The target is RNA 2',3'-cyclic phosphodiesterase from Methanobacteriaceae.

Target sequence: MRTFLAADIDKSLNAGIVDVQEKLKSVEAPVKFVESENLHFTLKFFGDISKDKINEISSVTEEKLKNHDPFSISIEGMGVFPSLRYIRVLWIGTKDTDSFSSMQKDLDDEFIKMGFSKERSYLPHLTIGRLKGSANKELLVEKIEELKEVKIGNMKIDQLVLKKSELTPEGPIYTNLEVFKL

Starting binder sequence: DPNRVYDLSNEEMEEMSDILIEDLWDAMPPGSERERAFEALMKKLDSMTKDELRAYLNEHIREELRKQ

Here is the predicted structure of the unmutated complex.
């Protein structure tokens, strides 16, 4: 099953994130916005893995998190992927991320021992929408630039969640497999 | 640069794979042909190694940039 490790967005931040999504929606570009219950930061994507591997990941995650206390990050800054010339993903960035990056690296060092590839970076980002076409693209780029310095707020990271991802024609469906407390 | 090679993370590869599947679905009329095409694309993407998938997705991005 397709499995990933994430930190869910605190519900207290939903209103600020929805406000950004509504500003982007006003452009009337064909953006499919991520529903509030699906907002998260991804720490590691494991791909399609066995139940035995999931159990091993759960044990490693639980043990490694004993070395990390809860911390806060700042959620701010608007960006896109792959580029402003070809927008497919709209995301909000983060700051004050040293503790997040340290935790993610410590976990990834263990996942590498299990045969998973090393992550390219340990800087979280929050996907808020996906662009489905080119209508009003210039106006969308202008709105993104206006939101470049947007500040949502601070979030406490005090748990991680192991999730199953199921691809459907309407997008991915997420199911929680395990919850890990910091 | 339309010849740029993206060092796609595992998450970025998942995002692009989901995007390709959604694009296929949205571009085709409802019916069994669309459902079969969806299943075939899912099977194709699932059959690739991470290196094959990274190369495949990079070529897709380059092709789309060339249309700009």
């Amino acid at each position: 099953m397709r499995t990933f490790l994430a930190a869910d967005i605190d519900k207290s931040l939903n209103a600020g994130i929805v406000d950004v999504q509504e500003k982007l929606k006003s452009v009337e570009a064909p953006v499919k916005f991520v529903e509030s219950e699906n907002l998260h930061f991804t720490l590691k994507f494991f791909g399609d893995i066995s139940k035995d591997k999931i159990n091993e990941i759960s044990s490693v995650t639980e043990e490694k998190l004993k070395n990390h206390d809860p911390f806060s990050i700042s959620i701010e800054g608007m960006g896109v992927f792959p580029s402003l010339r070809y927008i497919r993903v709209l995301w909000i960035g983060t700051k004050d991320t040293d503790s997040f990056s340290s935790m993610q690296k410590d976990l990834d060092d263990e996942f590498i021992k299990m045969g998973f590839s090393k992550e390219r970076s340990y800087l979280p980002h929050l996907t808020i929408g996906r662009l489905k076409g080119s209508a009003n693209k210039e106006l969308l780029v202008e709105k993104i630039e206006e939101l470049k310095e947007v500040k949502i707020g601070n979030m406490k990271i005090d748990q991680l969640v192991l999730k199953k991802s199921e691809l459907t024609p309407e997008g991915p469906i997420y199911t929680n497999l395990e919850v890990f407390k910091l | 640069d339309p010849n740029r090679v993206y060092d796609l993370s595992n998450e970025e590869m998942e995002e692009m794979s989901d995007i390709l599947i959604e694009d296929l679905w949205d571009a085709m009329p409802p019916g069994s042909e669309r459902e079969r095409a969806f299943e075939a694309l899912m099977k194709k993407l699932d059959s690739m190694t991470k290196d094959e998938l990274r190369a495949y997705l990079n070529e897709h991005i380059r092709e789309e940039l060339r249309k700009q």

All structures here are computed, and so is every verdict on whether a swap strengthens, weakens or maintains binding; none is measured.

Q: What does D46S, in the binder's second helix, do?

A: Predicted affinity increases. Neither aspartate nor serine keeps a steady hold on the target, and binder D18 loses its salt bridge to target R130, so the contacts do not explain the gain. This mutant becomes the parent sequence.

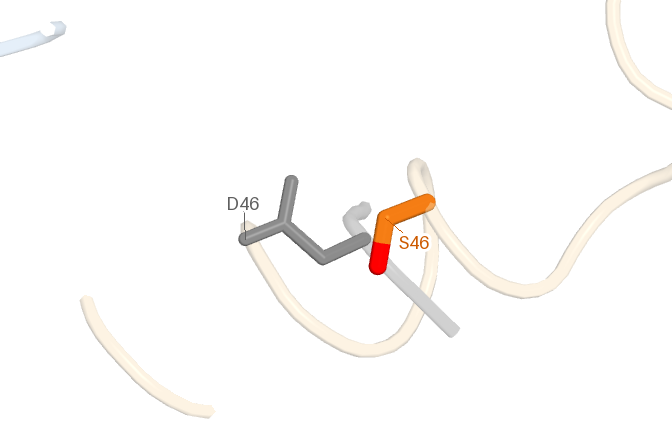
D46S has no target residue near enough to draw; in close-ups, old side chains are gray, new ones orange and target residues blue. In every panel, a dashed line is a polar contact in that particular model; the discussion ignores those that don't recur across predictions.

Q: How does E14Q, in the binder's first helix, fare?

A: The swap is predicted to be harmless, and is not kept. Glutamine still lies against target F45 but gives up glutamate's salt bridge to target R2, suggesting that this charge pair is dispensable.

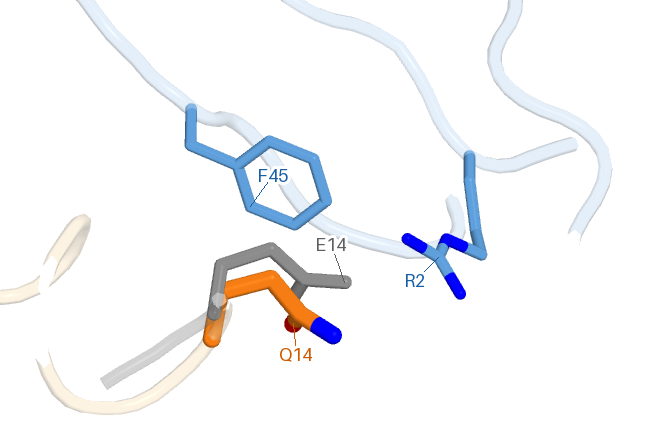
E14Q with target R2 and F45.

Q: What happens with L65Y, in the binder's third helix?

A: The modelled interaction gets weaker, so leucine stays. It rests against target R85 and Y86, with a backbone hydrogen bond to R85. Tyrosine cannot be placed reliably, so any structural explanation is uncertain.

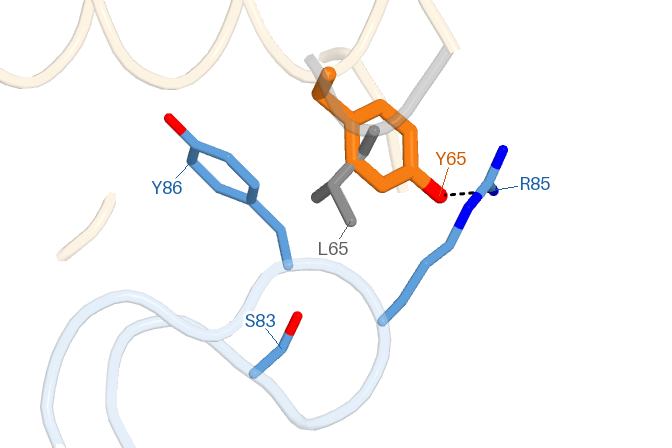
L65Y with target S83, R85 and Y86.

Q: What about R4E/Y6F, in the binder's opening loop?

A: The pair is expected to help. Phenylalanine leans on target P82 as tyrosine did, and neither residue at position 4 has a steady partner in this comparison. Trading a positive charge for a negative one may suit this arginine-rich surface, but neither swap can be credited alone. Both enter the parent sequence.

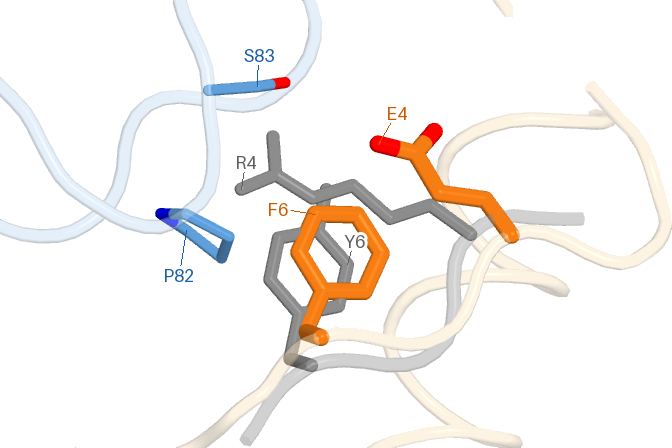
R4E/Y6F with target P82 and S83.

Q: What follows from E12L, in the binder's first helix?

A: Predicted affinity decreases sharply, and the mutant is dropped. Leucine keeps glutamate's contact with target F81 and adds V89, but the binder shifts. Its E11 and E15 lose hydrogen bonds to target T42 and T127, and its E14 loses the bridge to target R2. The nonpolar contact apparently comes at the expense of the polar network.

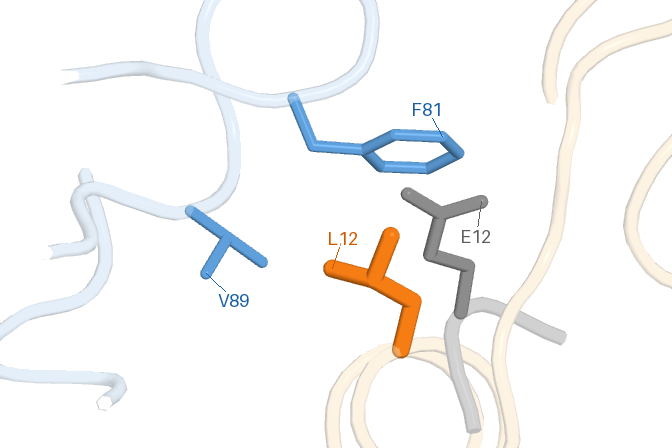
E12L with target F81 and V89.

Q: How does the binder respond to E15R/R54K, in its first and third helices?

A: The predicted effect is strongly negative, and neither swap is kept. Binder E15 hydrogen-bonds to target T127 and pairs with R130, whereas arginine only grazes target V89 and Y174. Lysine at 54 loses arginine's contact with the like-charged target R120. Reversing the charge beside R130 is the likelier culprit, though it is not tested alone.

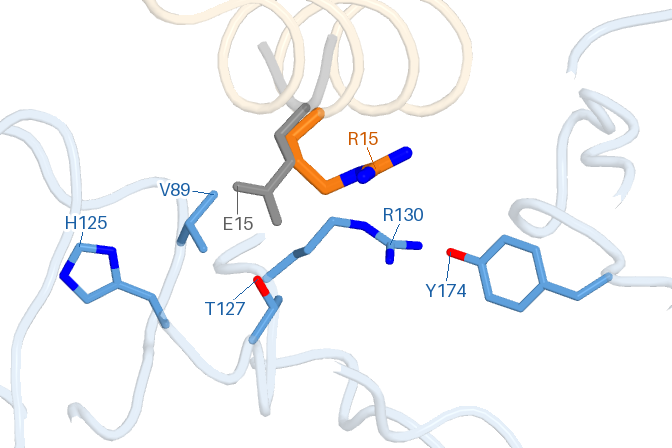
E15R with target V89, H125, T127, R130 and Y174.

Q: What does F38M do in the binder's second helix?

A: Predicted affinity holds about level, and the parent sequence stands. Phenylalanine sits against target T168 and P169, while methionine finds no lasting partner, so this contact seems to contribute little.

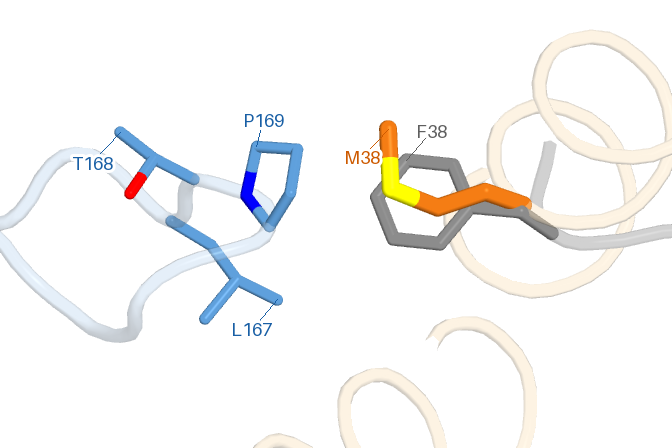
F38M with target L167, T168 and P169.

Q: What if E14Q is made again, now that the binder carries R4E/Y6F?

A: This time the swap is predicted to be helpful, and it joins the parent sequence. Again the contact with target F45 survives and the bridge to target R2 goes. Elsewhere, binder H60 settles against target Y86. The local change is the same as before, so the benefit may depend on the surrounding sequence.

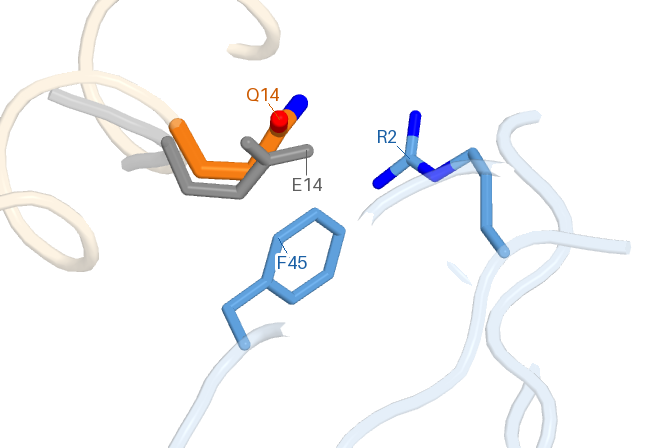
E14Q with target R2 and F45.

Q: How does L65Q fare in the binder's third helix?

A: It is expected to hurt, and is set aside. Glutamine still touches target R85 and adds a hydrogen bond to S83, but loses leucine's contact with Y86. A polar side chain seems a poor substitute for a nonpolar one against that ring.

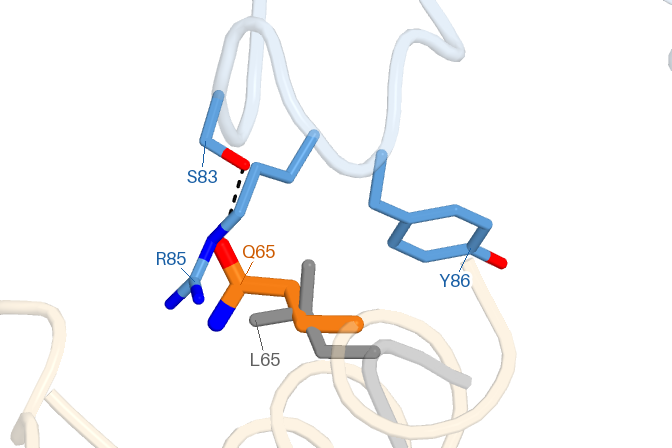
L65Q with target S83, R85 and Y86.

Q: What comes of R62Q, in the same binder helix?

A: The predicted effect is neutral, and arginine stays. Neither side chain engages the target consistently, which fits the lack of change.

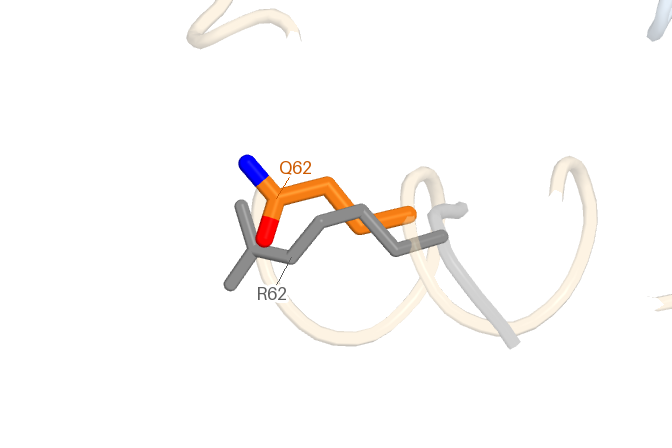
R62Q, with no target residue near enough to draw.

Q: And L65F in the binder?

A: The modelled interaction gets much weaker, so the mutant is discarded. Phenylalanine touches target R85 and Y86 just as leucine does, but binder H60 loses its hydrogen bond to Y86, and binder R54 leaves target R120. With tyrosine and glutamine also scoring below the parent sequence, the site appears to prefer leucine's compact, branched, nonpolar shape.

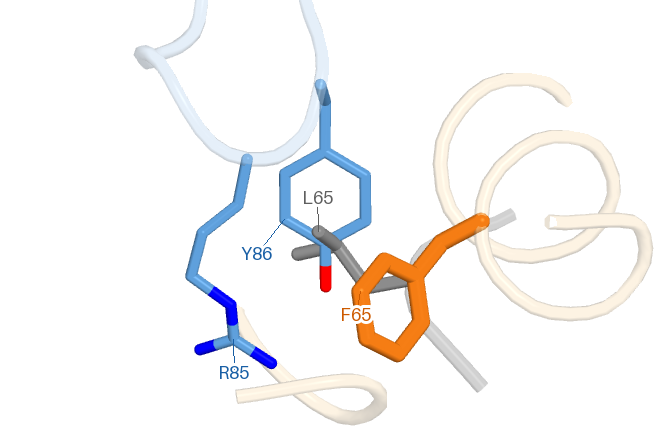
L65F with target R85 and Y86.

Q: What does K43R do in the binder's second helix?

A: It is predicted to be harmless, but is not adopted. The charge is unchanged, and neither residue has a steady target contact. A new hydrogen bond from binder Q68 to the backbone of target R85 brings no evident benefit.

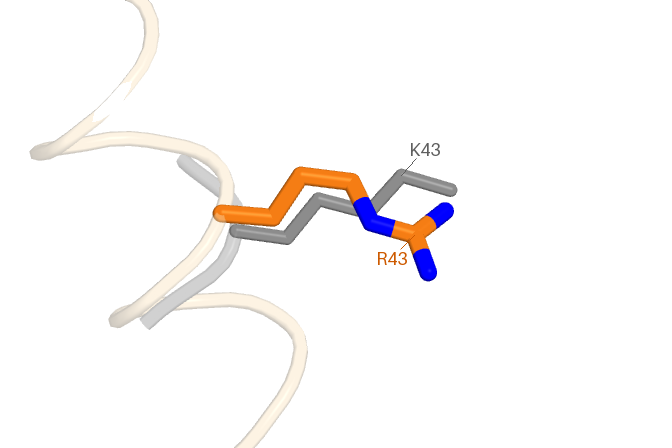
K43R, with no target residue near enough to draw.

Q: What happens with E4F/D7E, in the binder's opening loop?

A: Predicted affinity decreases greatly, and both swaps are rejected. In the current parent sequence, E4 forms a salt bridge with target R85, and D7 forms one with target R120. Phenylalanine finds no partner, and the longer glutamate only brushes R120. Losing these charge pairs plausibly explains the drop, though the blame cannot be divided.

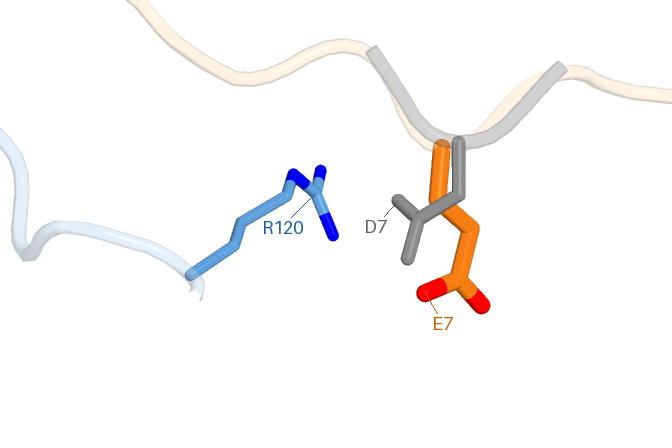
D7E with target R120.

Q: How does Q14M fare in the binder's first helix?

A: The modelled interaction stays about as strong, and glutamine remains. Methionine lies against target F45 just as glutamine does, suggesting that either long, uncharged side chain can serve.

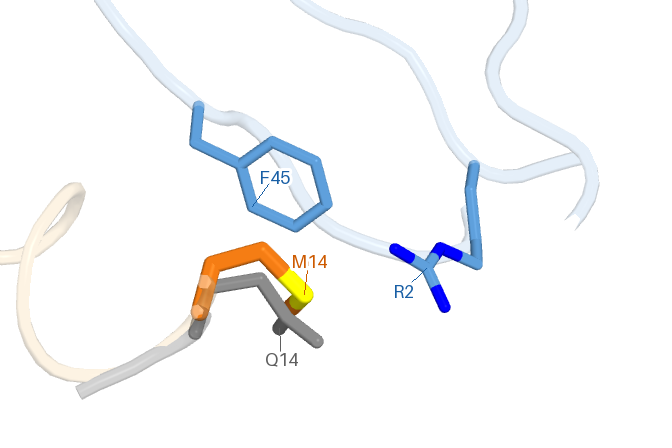
Q14M with target R2 and F45.

Q: What about M13L, next door in the binder?

A: The predicted effect is positive, and leucine enters the parent sequence. Neither residue holds the target directly, but nearby contacts rearrange. Binder L8 trades target F81 for a backbone hydrogen bond to R120, binder N10 moves its hydrogen bond from target E119 to the K118 backbone, and binder E15 reaches target F81. Leucine may act indirectly, by adjusting how the helix sits.

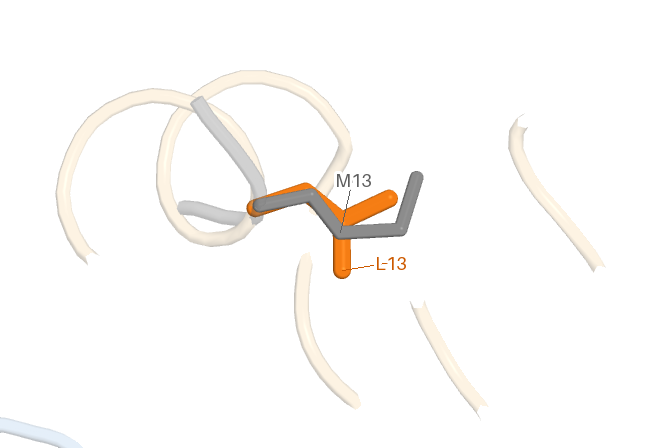
M13L, with no target residue near enough to draw.

Q: What does D18Q do in the binder's first helix?

A: The swap is predicted to be harmful, so aspartate stays. Glutamine keeps the contact with target L167, adds G171 and P172, and hydrogen-bonds to the T168 backbone. However, the salt bridge to target R2 disappears, and the additions apparently cannot make up for it.

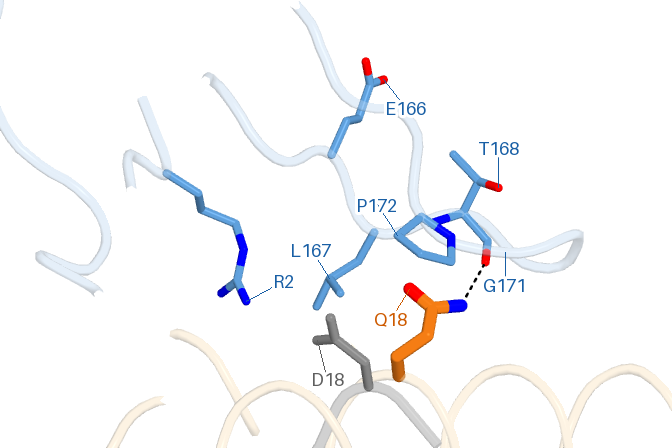
D18Q with target R2, L167, T168, G171 and P172.

Q: How does E12W fare in the same binder helix?

A: It is expected to hurt badly, and is not kept. Tryptophan extends glutamate's contact with target F81 to V89, W91 and H125, while binder L8 loses its backbone bond to target R120 and binder E15 leaves F81. As with leucine, a hydrophobic replacement touches more of the target yet seems to unsettle its neighbours. The lost negative charge may also matter.

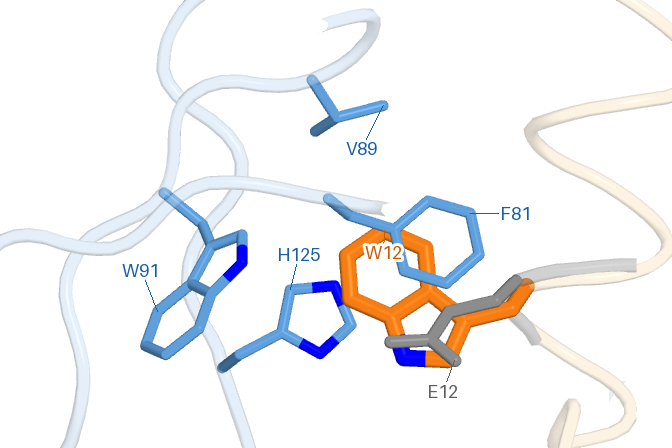
E12W with target F81, V89, W91 and H125.

Q: What follows from D18N/E22K, along the binder's first helix?

A: The modelled interaction gets far weaker, and the parent sequence is unchanged. Asparagine still touches target L167 but loses the bridge to R2. Lysine hydrogen-bonds to the backbone of target P169, but places a positive charge beside target K132, formerly glutamate's partner. Both swaps probably damage the charge match, though their shares are unknown.

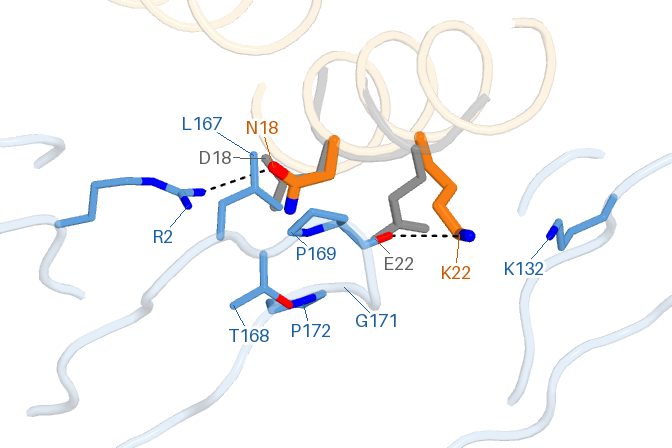
D18N/E22K with target residues including R2, K132, L167 and P169.

The best design carries R4E/Y6F/M13L/E14Q/D46S. It is predicted to bind far better than the starting binder, and its interface is modelled with confidence.

Final binder sequence: DPNEVFDLSNEELQEMSDILIEDLWDAMPPGSERERAFEALMKKLSSMTKDELRAYLNEHIREELRKQ

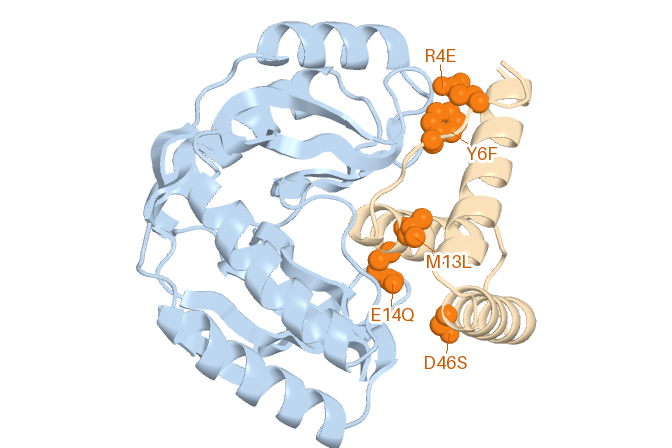
The final complex, with the target pale blue, the binder pale orange and side chains that differ from the start as orange spheres.

The predictions favor a binder that meets this target's arginines and lysines with acidic side chains. Binder E4 pairs with target R85, D7 with R120, E15 with R130, and D18 with R2. Binder E22, D23 and D26 gather around target K132, with D23 also reaching R88. Among these, only position 18 is changed alone, and there the aspartate is preferred to glutamine. Evidence for 4, 7, 15 and 22 comes from double mutants, and 23 and 26 are untested.

Around those charges, the models favor closely fitted side chains: binder F6 against target P82, M16 against F81 and P82, and I61 and L65 against Y86. Leucine is the best residue tried at binder position 65, and glutamate at 12. Position 14 suits uncharged glutamine or methionine against target F45, while leucine at 13 and serine at 46 are favored without steady target contact. Positions 38, 43 and 62 tolerate the swaps tried.

The predictions argue against hydrophobic residues at binder position 12, aromatic or polar replacements at 65, neutralizing 18, and probably positive charges at 15 or 22. Touching more target residues does not reliably raise predicted affinity here, especially when existing salt bridges or hydrogen bonds are lost.